Engineer: Which surface of the target, a bacterial RAMA domain-containing protein, does this 73-residue minibinder cover?

Target: MISKRQRKKIARQMPPVGTTLTAGHKGQPHTAVIVEAKDRPAGRAVKYGDEVFASLSGAAKAVTGHSTNGWVFWHPAEDSEQ

Starting binder: GPEAEEEAAAKQEVPEEVEDELIALIKKANKLQKEGAPEEKKDYYYKKLDKIRKKNGISEAWVDQKMAEYADD

The two are predicted to dock like this:
Amino acid sequence: MISKRQRKKIARQMPPVGTTLTAGHKGQPHTAVIVEAKDRPAGRAVKYGDEVFASLSGAAKAVTGHSTNGWVFWHPAEDSEQ
Amino acid sequence: GPEAEEEAAAKQEVPEEVEDELIALIKKANKLQKEGAPEEKKDYYYKKLDKIRKKNGISEAWVDQKMAEYADD
């Protein structure tokens, strides 16, 4: 008999494709963009620099060099269409 | 494939005591960010989180799921 917690599903959804994300780290601005990713479960991924990341936190780690909560780190810019 | 492996890693079984420790570190880092703490303080907790998850064989995908879950802390 095994007693263990049930895992919660992630309830959060990434911003729409085309959304620009901004963040500051060590006094430097960084930007990323939500892109379409048909091969992902949610159809969205995060492009930062020349790489595409499966999650906001993956992109945030590319900026900071360690695990970082991308849901807190990145800030969506309003009218991002570029 | 890589996508299937990533999804399986996010659903990884984690011992309750290790899970609780990792969640506490996530919440501490979130609190520091909300308080506007210096990057050095936030970095300390994030690096400690990385050390513990690597020691216990816990995936980055699992941690990312918990970060999303507790982002509104």
């Amino acid at each position: 008999m095994i007693s263990k917690r049930q895992r919660k599903k992630i309830a959060r959804q990434m911003p729409p494709v085309g959304t620009t994300l901004t963040a500051g780290h060590k006094g430097q601005p960084h930007t990323a963009v939500i892109v379409e990713a048909k091969d992902r479960p949610a159809g969205r991924a995060v492009k930062y620099g020349d790489e595409v990341f499966a999650s906001l936190s993956g992109a945030a780690k590319a900026v900071t060099g360690h695990s970082t909560n991308g849901w807190v780190f990145w800030h969506p810019a309003e009218d991002s269409e570029q | 494939g890589p996508e299937a492996e990533e999804e399986a890693a996010a659903k990884q079984e984690v011992p309750e005591e290790v899970e609780d420790e990792l969640i506490a570190l996530i919440k501490k880092a979130n609190k520091l960010q909300k308080e506007g703490a210096p990057e050095e303080k936030k970095d300390y907790y994030y690096k400690k989180l990385d050390k513990i998850r690597k020691k216990n064989g816990i995936s980055e995908a699992w941690v990312d799921q918990k970060m999303a879950e507790y982002a509104d802390d």

Analyst: Mainly the target's loop from H66 to N69 and the helical residues W71 and V72 just beyond it. The binder's four helices also reach target R12, H25, R40, S57 and K61, among others. None of these binders has been made or assayed, so structures and binding effects alike are predictions.

Engineer: The first variant has V18I and Y46Q. Binder V18 has no steady target contact, while Y46, in helix 3, lies along target H66 to N69 and hydrogen-bonds to the N69 backbone. Does it lose or gain affinity?

Analyst: It gains predicted affinity and becomes the baseline, the design that further mutations build on. I18 makes no steady contact, and Q46 touches only target S67 and T68. Binder L49 now reaches target S67, and binder E39 adds contacts with target H25 and K26. A slimmer side chain may let helix 3 settle better, though neither mutation is isolated.

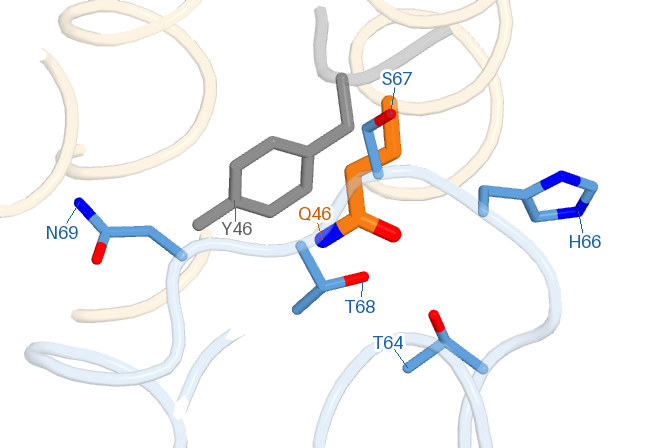
Y46Q, with the old side chain gray, the new one orange, and target T64 and H66 to N69 blue. The close-ups each come from a single predicted structure, whose polar contacts are dashed; the text counts only contacts that most of the models share.

Engineer: Binder K66 and Y70, in helix 4, lack steady contacts, and D72 forms a salt bridge with target R12. Do K66M, Y70V and D72S make the association less stable?

Analyst: Yes, it is predicted to be less stable, so the baseline stays. S72 hydrogen-bonds to target R12 but cannot pair with its charge, a loss that may outweigh new contacts with target R7 and I10.

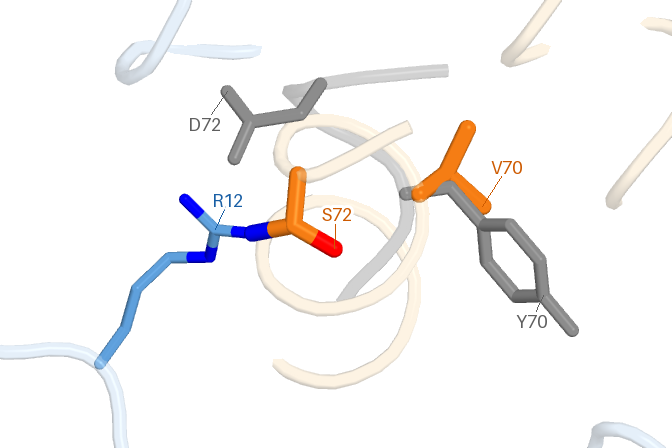
D72S and Y70V near target R12, with the old binder laid onto the new pose.

Engineer: Binder K47 rests on target H66. A68 touches target W71 and bonds through its backbone to target R12, while A71 only grazes that area. Is binding gained or reduced with K47R, A68K and A71H?

Analyst: Reduced, in the prediction. R47 keeps target H66, K68 touches target I10 and W71, and H71 meets target R12 and W71, but binder D72 loses its salt bridge. The larger side chains may disturb the fit around target R12.

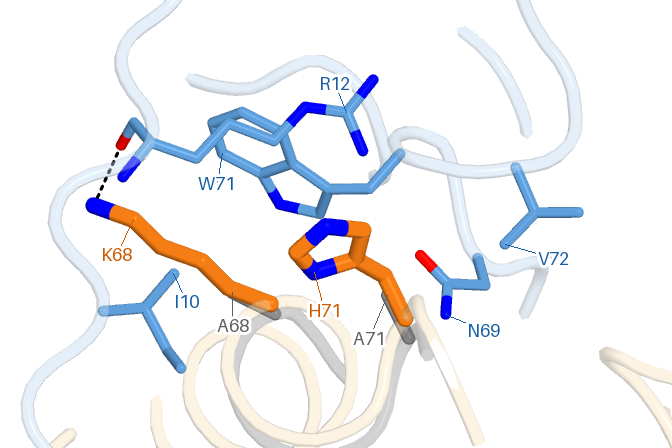
A71H and A68K beside target I10, R12 and W71.

Engineer: Binder E13 has no steady contact, Q33 in helix 2 touches target V72 and F73, and E39 in helix 3 hydrogen-bonds to target H25 and K26. How does the E13I, Q33M, E39D variant stack up against the baseline?

Analyst: Ahead on computed binding, so all three carry forward. M33 adds target N69 to its contacts. D39 keeps the bond to the target's K26 backbone but releases H25, and I13 has no steady partner. Flexible, nonpolar methionine plausibly suits this patch, but its share of the gain is unknown.

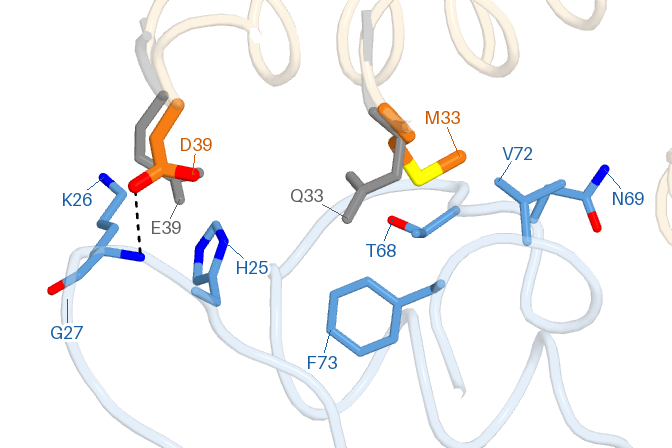
E39D and Q33M with target H25, K26, N69, V72 and F73.

Engineer: Binder M33 now covers that patch, L49 touches target S67, and A71 touches target R12. Does affinity rise or fall with M33L, L49T and A71Q?

Analyst: Predicted affinity falls sharply. L33 retains only target V72, T49 scarcely reaches target S67, and Q71 shifts to target W71. Binder A68 also loses its backbone bond to target R12. Several contacts weaken together, so the loss may be cumulative.

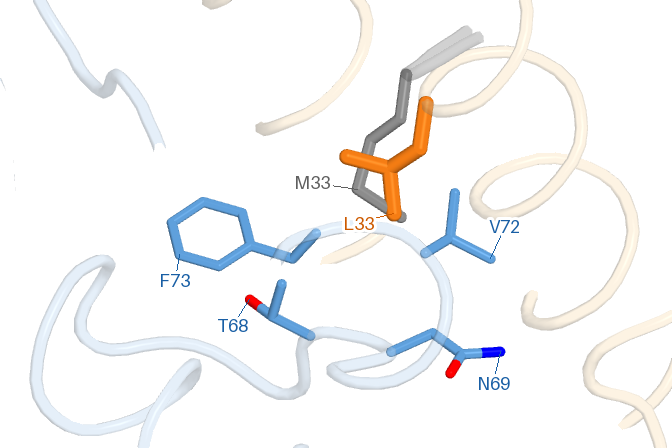
M33L beside target T68, N69, V72 and F73.

Engineer: Binder D43 and K47 both touch target H66, and D64 hydrogen-bonds to target S55. Do D43Y, K47Q and D64H destabilize the complex?

Analyst: No, modelled stability is about the same, and the baseline stays. Y43 spans target H25, K26 and H66, Q47 keeps target H66, and H64 rests against target S57. The added contacts may be offset by losing the S55 bond and binder D39's packing against target K26.

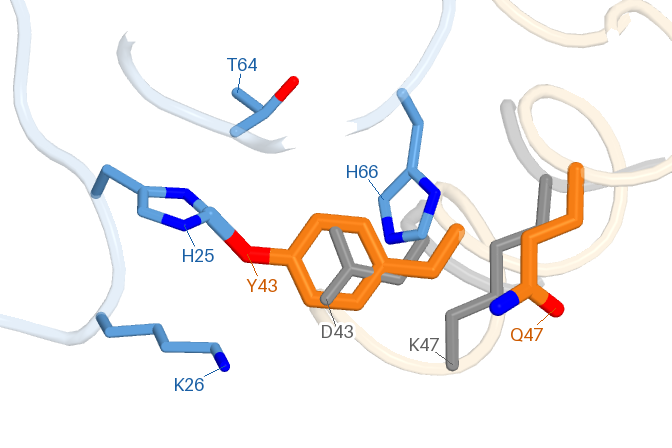
D43Y and K47Q with target H25, K26 and H66.

Engineer: Binder Q46 lies against target S67 and T68, K47 against target H66, and A71 against target R12. Is binding gained or reduced with Q46R, K47Y and A71F?

Analyst: Predicted binding is greatly reduced. The binder has no reliable placement, so its new contacts cannot be described. Crowding by three bulky replacements is one possible cause.

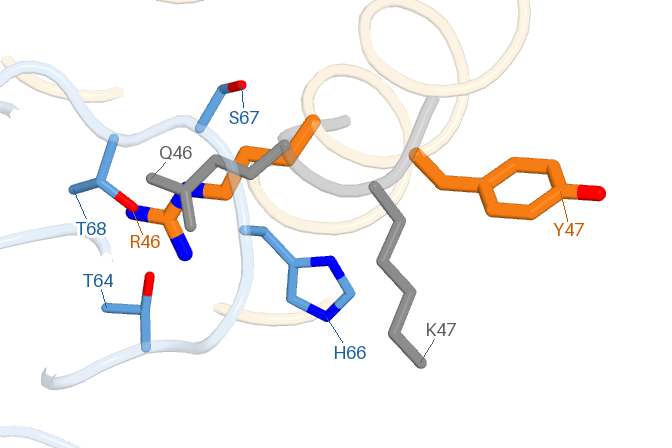
Q46R and K47Y near target H66, S67 and T68.

Engineer: Binder M33 touches target N69, V72 and F73, and D43 touches target H66. How does a variant with M33Q and D43E compare?

Analyst: Roughly level in predicted binding, and it is not kept. Q33 retains target V72 and F73, and E43 retains target H66. Methionine's extra contact therefore seems dispensable, unless the two mutations offset each other.

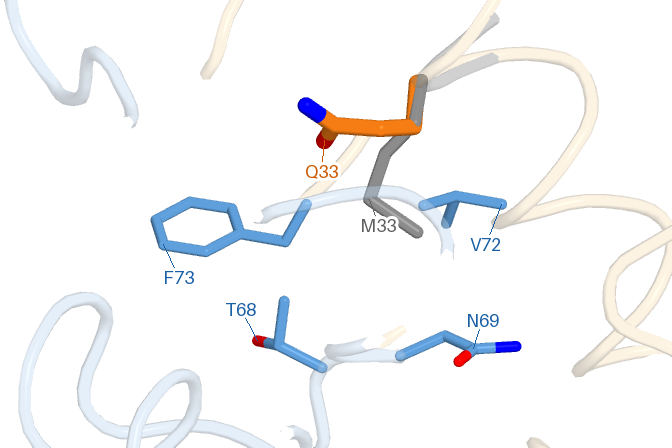
M33Q beside target T68, N69, V72 and F73.

Engineer: In this baseline, binder K47 touches target H66, L49 target S67, and Y70 target R7. Does the K47T, L49Q, Y70D variant lose or gain affinity?

Analyst: It is expected to lose affinity. T47 hydrogen-bonds to target H66, but Q49 only brushes target S67, D70 has no steady contact, and binder A68 loses its bond to target R12. Replacing leucine and tyrosine with more polar residues may loosen the packing that supports the interface.

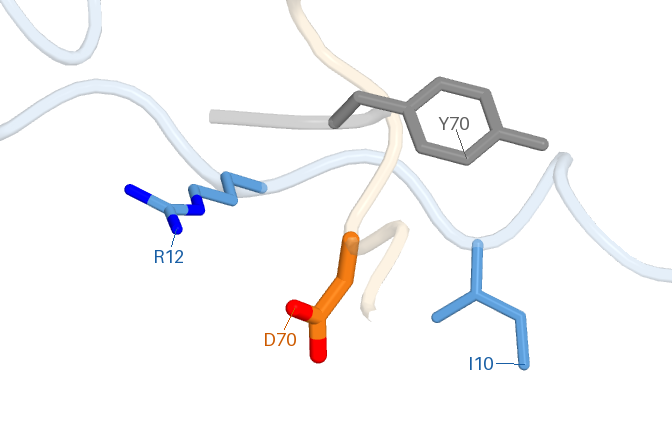
Y70D near target I10 and R12, with the old binder laid onto the new pose.

Engineer: Binder E7 in helix 1 and E17 in helix 2 have no steady contacts, while K34 touches target V72. Do E7V, E17K and K34R make the association less stable?

Analyst: No, it is computed to be more stable, and this becomes the baseline. V7 and K17 have no steady partners, and R34 only grazes target V72. Elsewhere, binder E69 gains a backbone bond to target R7, and A71 meets target W71. The mutated residues' own contacts don't explain the gain.

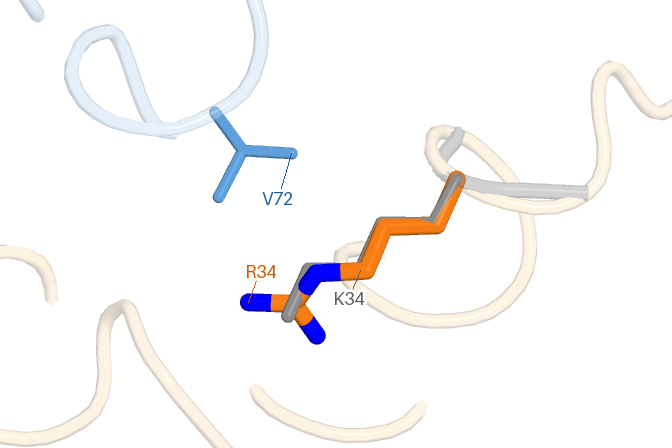
K34R beside target V72.

Engineer: Binder D39 bonds to the target's K26 backbone. D50 touches target H66 and hydrogen-bonds to both the side chain and backbone of target S67. A71 sits against target R12 and W71. Is binding gained or reduced with D39W, D50Q and A71N?

Analyst: Heavily reduced in the prediction, with no trustworthy bound arrangement. A short carboxylate is well suited to accepting bonds from a serine hydroxyl and backbone amide together, so losing D50 may matter, though either other mutation could be responsible.

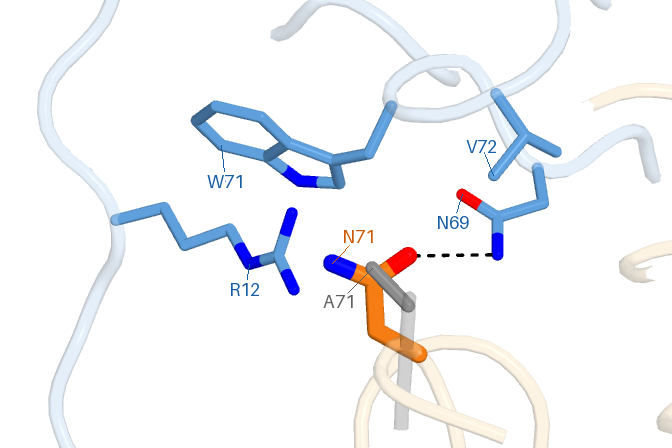
A71N near target R12, N69, W71 and V72.

Engineer: Binder D43 touches target H66, and the terminal D73 forms a salt bridge with target R7. Where do D43E and D73Q leave the design?

Analyst: Ahead of the baseline on predicted binding, and both are kept. E43 still touches target H66, Q73 hardly reaches target R7, and binder Q46 loses target T68. These contacts don't account for the improvement. D43E also appears in an earlier level variant, so its contribution is uncertain.

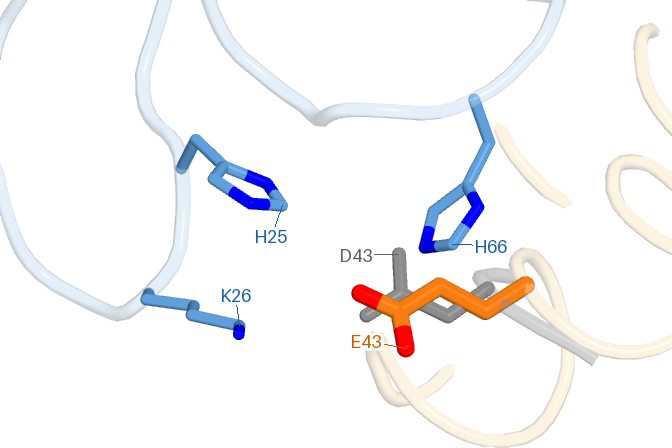
D43E with target H25, K26 and H66.

Engineer: Binder V7 grazes target P41, while A29 and K31 in helix 2 lack steady contacts. Do V7E, A29S and K31R lose or gain affinity?

Analyst: Neither, as modelled, so the baseline stands. None of the new residues holds a target contact, although binder E43 gains a hydrogen bond to target H66. These peripheral positions appear tolerant.

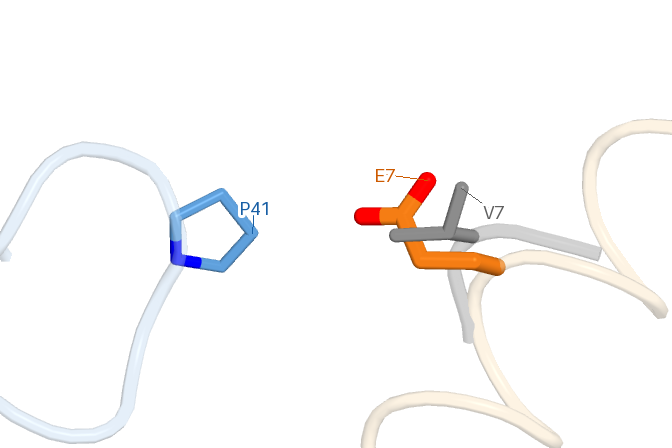
V7E near target P41.

Engineer: Binder M33 covers target N69, V72 and F73. M67, in helix 4, lies along target S67, T68 and N69, with a backbone bond to N69. Do M33Q and M67Q make the association less stable?

Analyst: Yes, predicted stability drops. Q33 loses target N69. Q67 keeps its N69 contacts and bonds to target S57, but leaves target S67 and T68. Since M33Q appears in an earlier level variant, losing M67's nonpolar packing is the likelier cause.

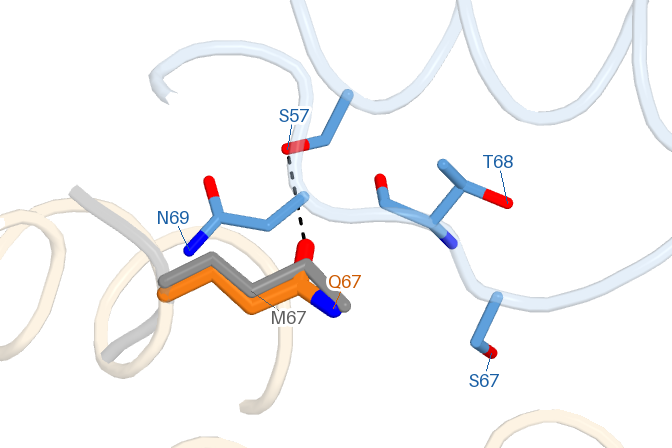
M67Q with target S57, S67, T68 and N69.

Engineer: Binder K11 has no steady contact, and L49 in helix 3 touches target S67. Is binding gained or reduced with K11R and L49M?

Analyst: Neither; predicted binding is about unchanged, and the baseline stays. R11 has no steady partner, and M49 only skims target S67. Threonine and glutamine weaken that same contact in losing variants, so nonpolar character may matter more here than the contact itself.

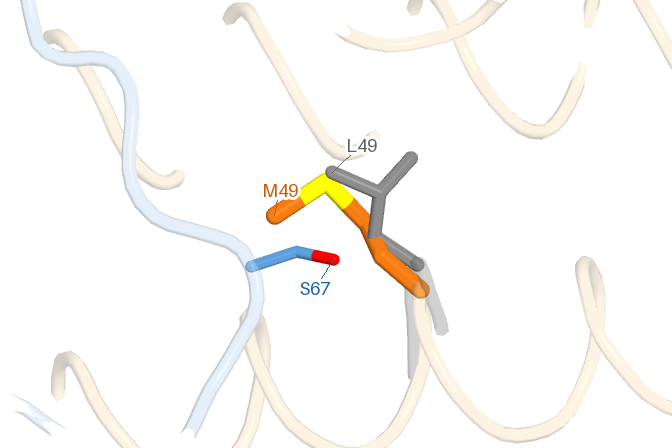
L49M beside target S67.

Engineer: Binder E43 touches target H66, while A68 touches target W71 and bonds to target R12. How does the E43Y, A68R variant stack up?

Analyst: Far behind on computed binding. Y43 spans target H25, K26 and H66, and R68 reaches target I10, R12 and W71. However, binder L49 and D50 lose their packing against target S67, and D50 loses its bond to that residue's backbone. Y43 appears in an earlier level variant, so the bulky arginine may be levering the binder off the central loop.

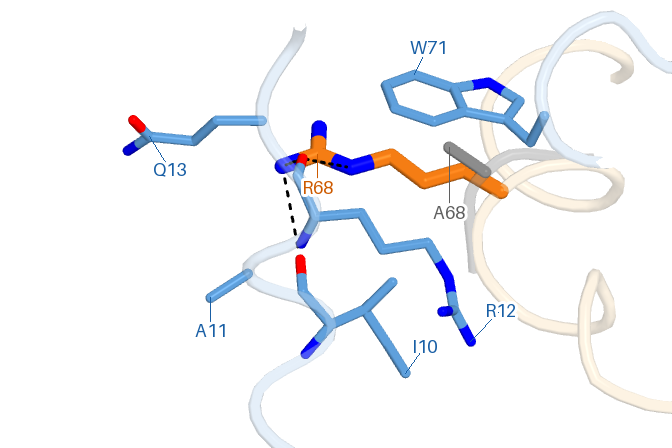
A68R with target I10, R12 and W71.

Engineer: Which design is best overall?

Analyst: The one carrying E7V, E13I, E17K, V18I, Q33M, K34R, E39D, D43E, Y46Q and D73Q. Its predicted binding is far better than the start's, and its interface is modelled with confidence.

Final binder: GPEAEEVAAAKQIVPEKIEDELIALIKKANKLMREGAPDEKKEYYQKKLDKIRKKNGISEAWVDQKMAEYADQ

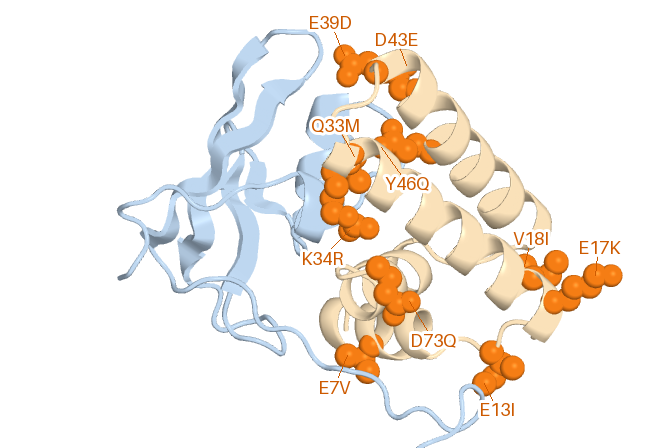
The whole final complex, with the target pale blue, the binder pale orange, and side chains that differ from the start as orange spheres.

Engineer: What does this target want from a binder?

Analyst: The predictions favor a close fit around the target's H66 to N69 loop, though every variant combines mutations, so individual roles are inferred. On the binder, that means aspartate at 50 to hydrogen-bond with target S67, methionine at 67 along the loop, and a nonpolar residue at 49. Glutamine fits at 46, and binder N30, never varied, bonds to target N69.

At target R12 and W71, the predictions favor alanines at binder 68 and 71, with an acidic residue at 72 for the salt bridge. Binder 33 accepts methionine or glutamine against target V72 and F73. Binder 39 suits an acidic residue beside target K26, and 43 tolerates aspartate, glutamate or tyrosine beside target H66.

They disfavor enlarging binder 68 or 71 and making 49 or 67 polar. Extra contacts at the rim appear to be a poor trade whenever they loosen the hold on target S67 or R12.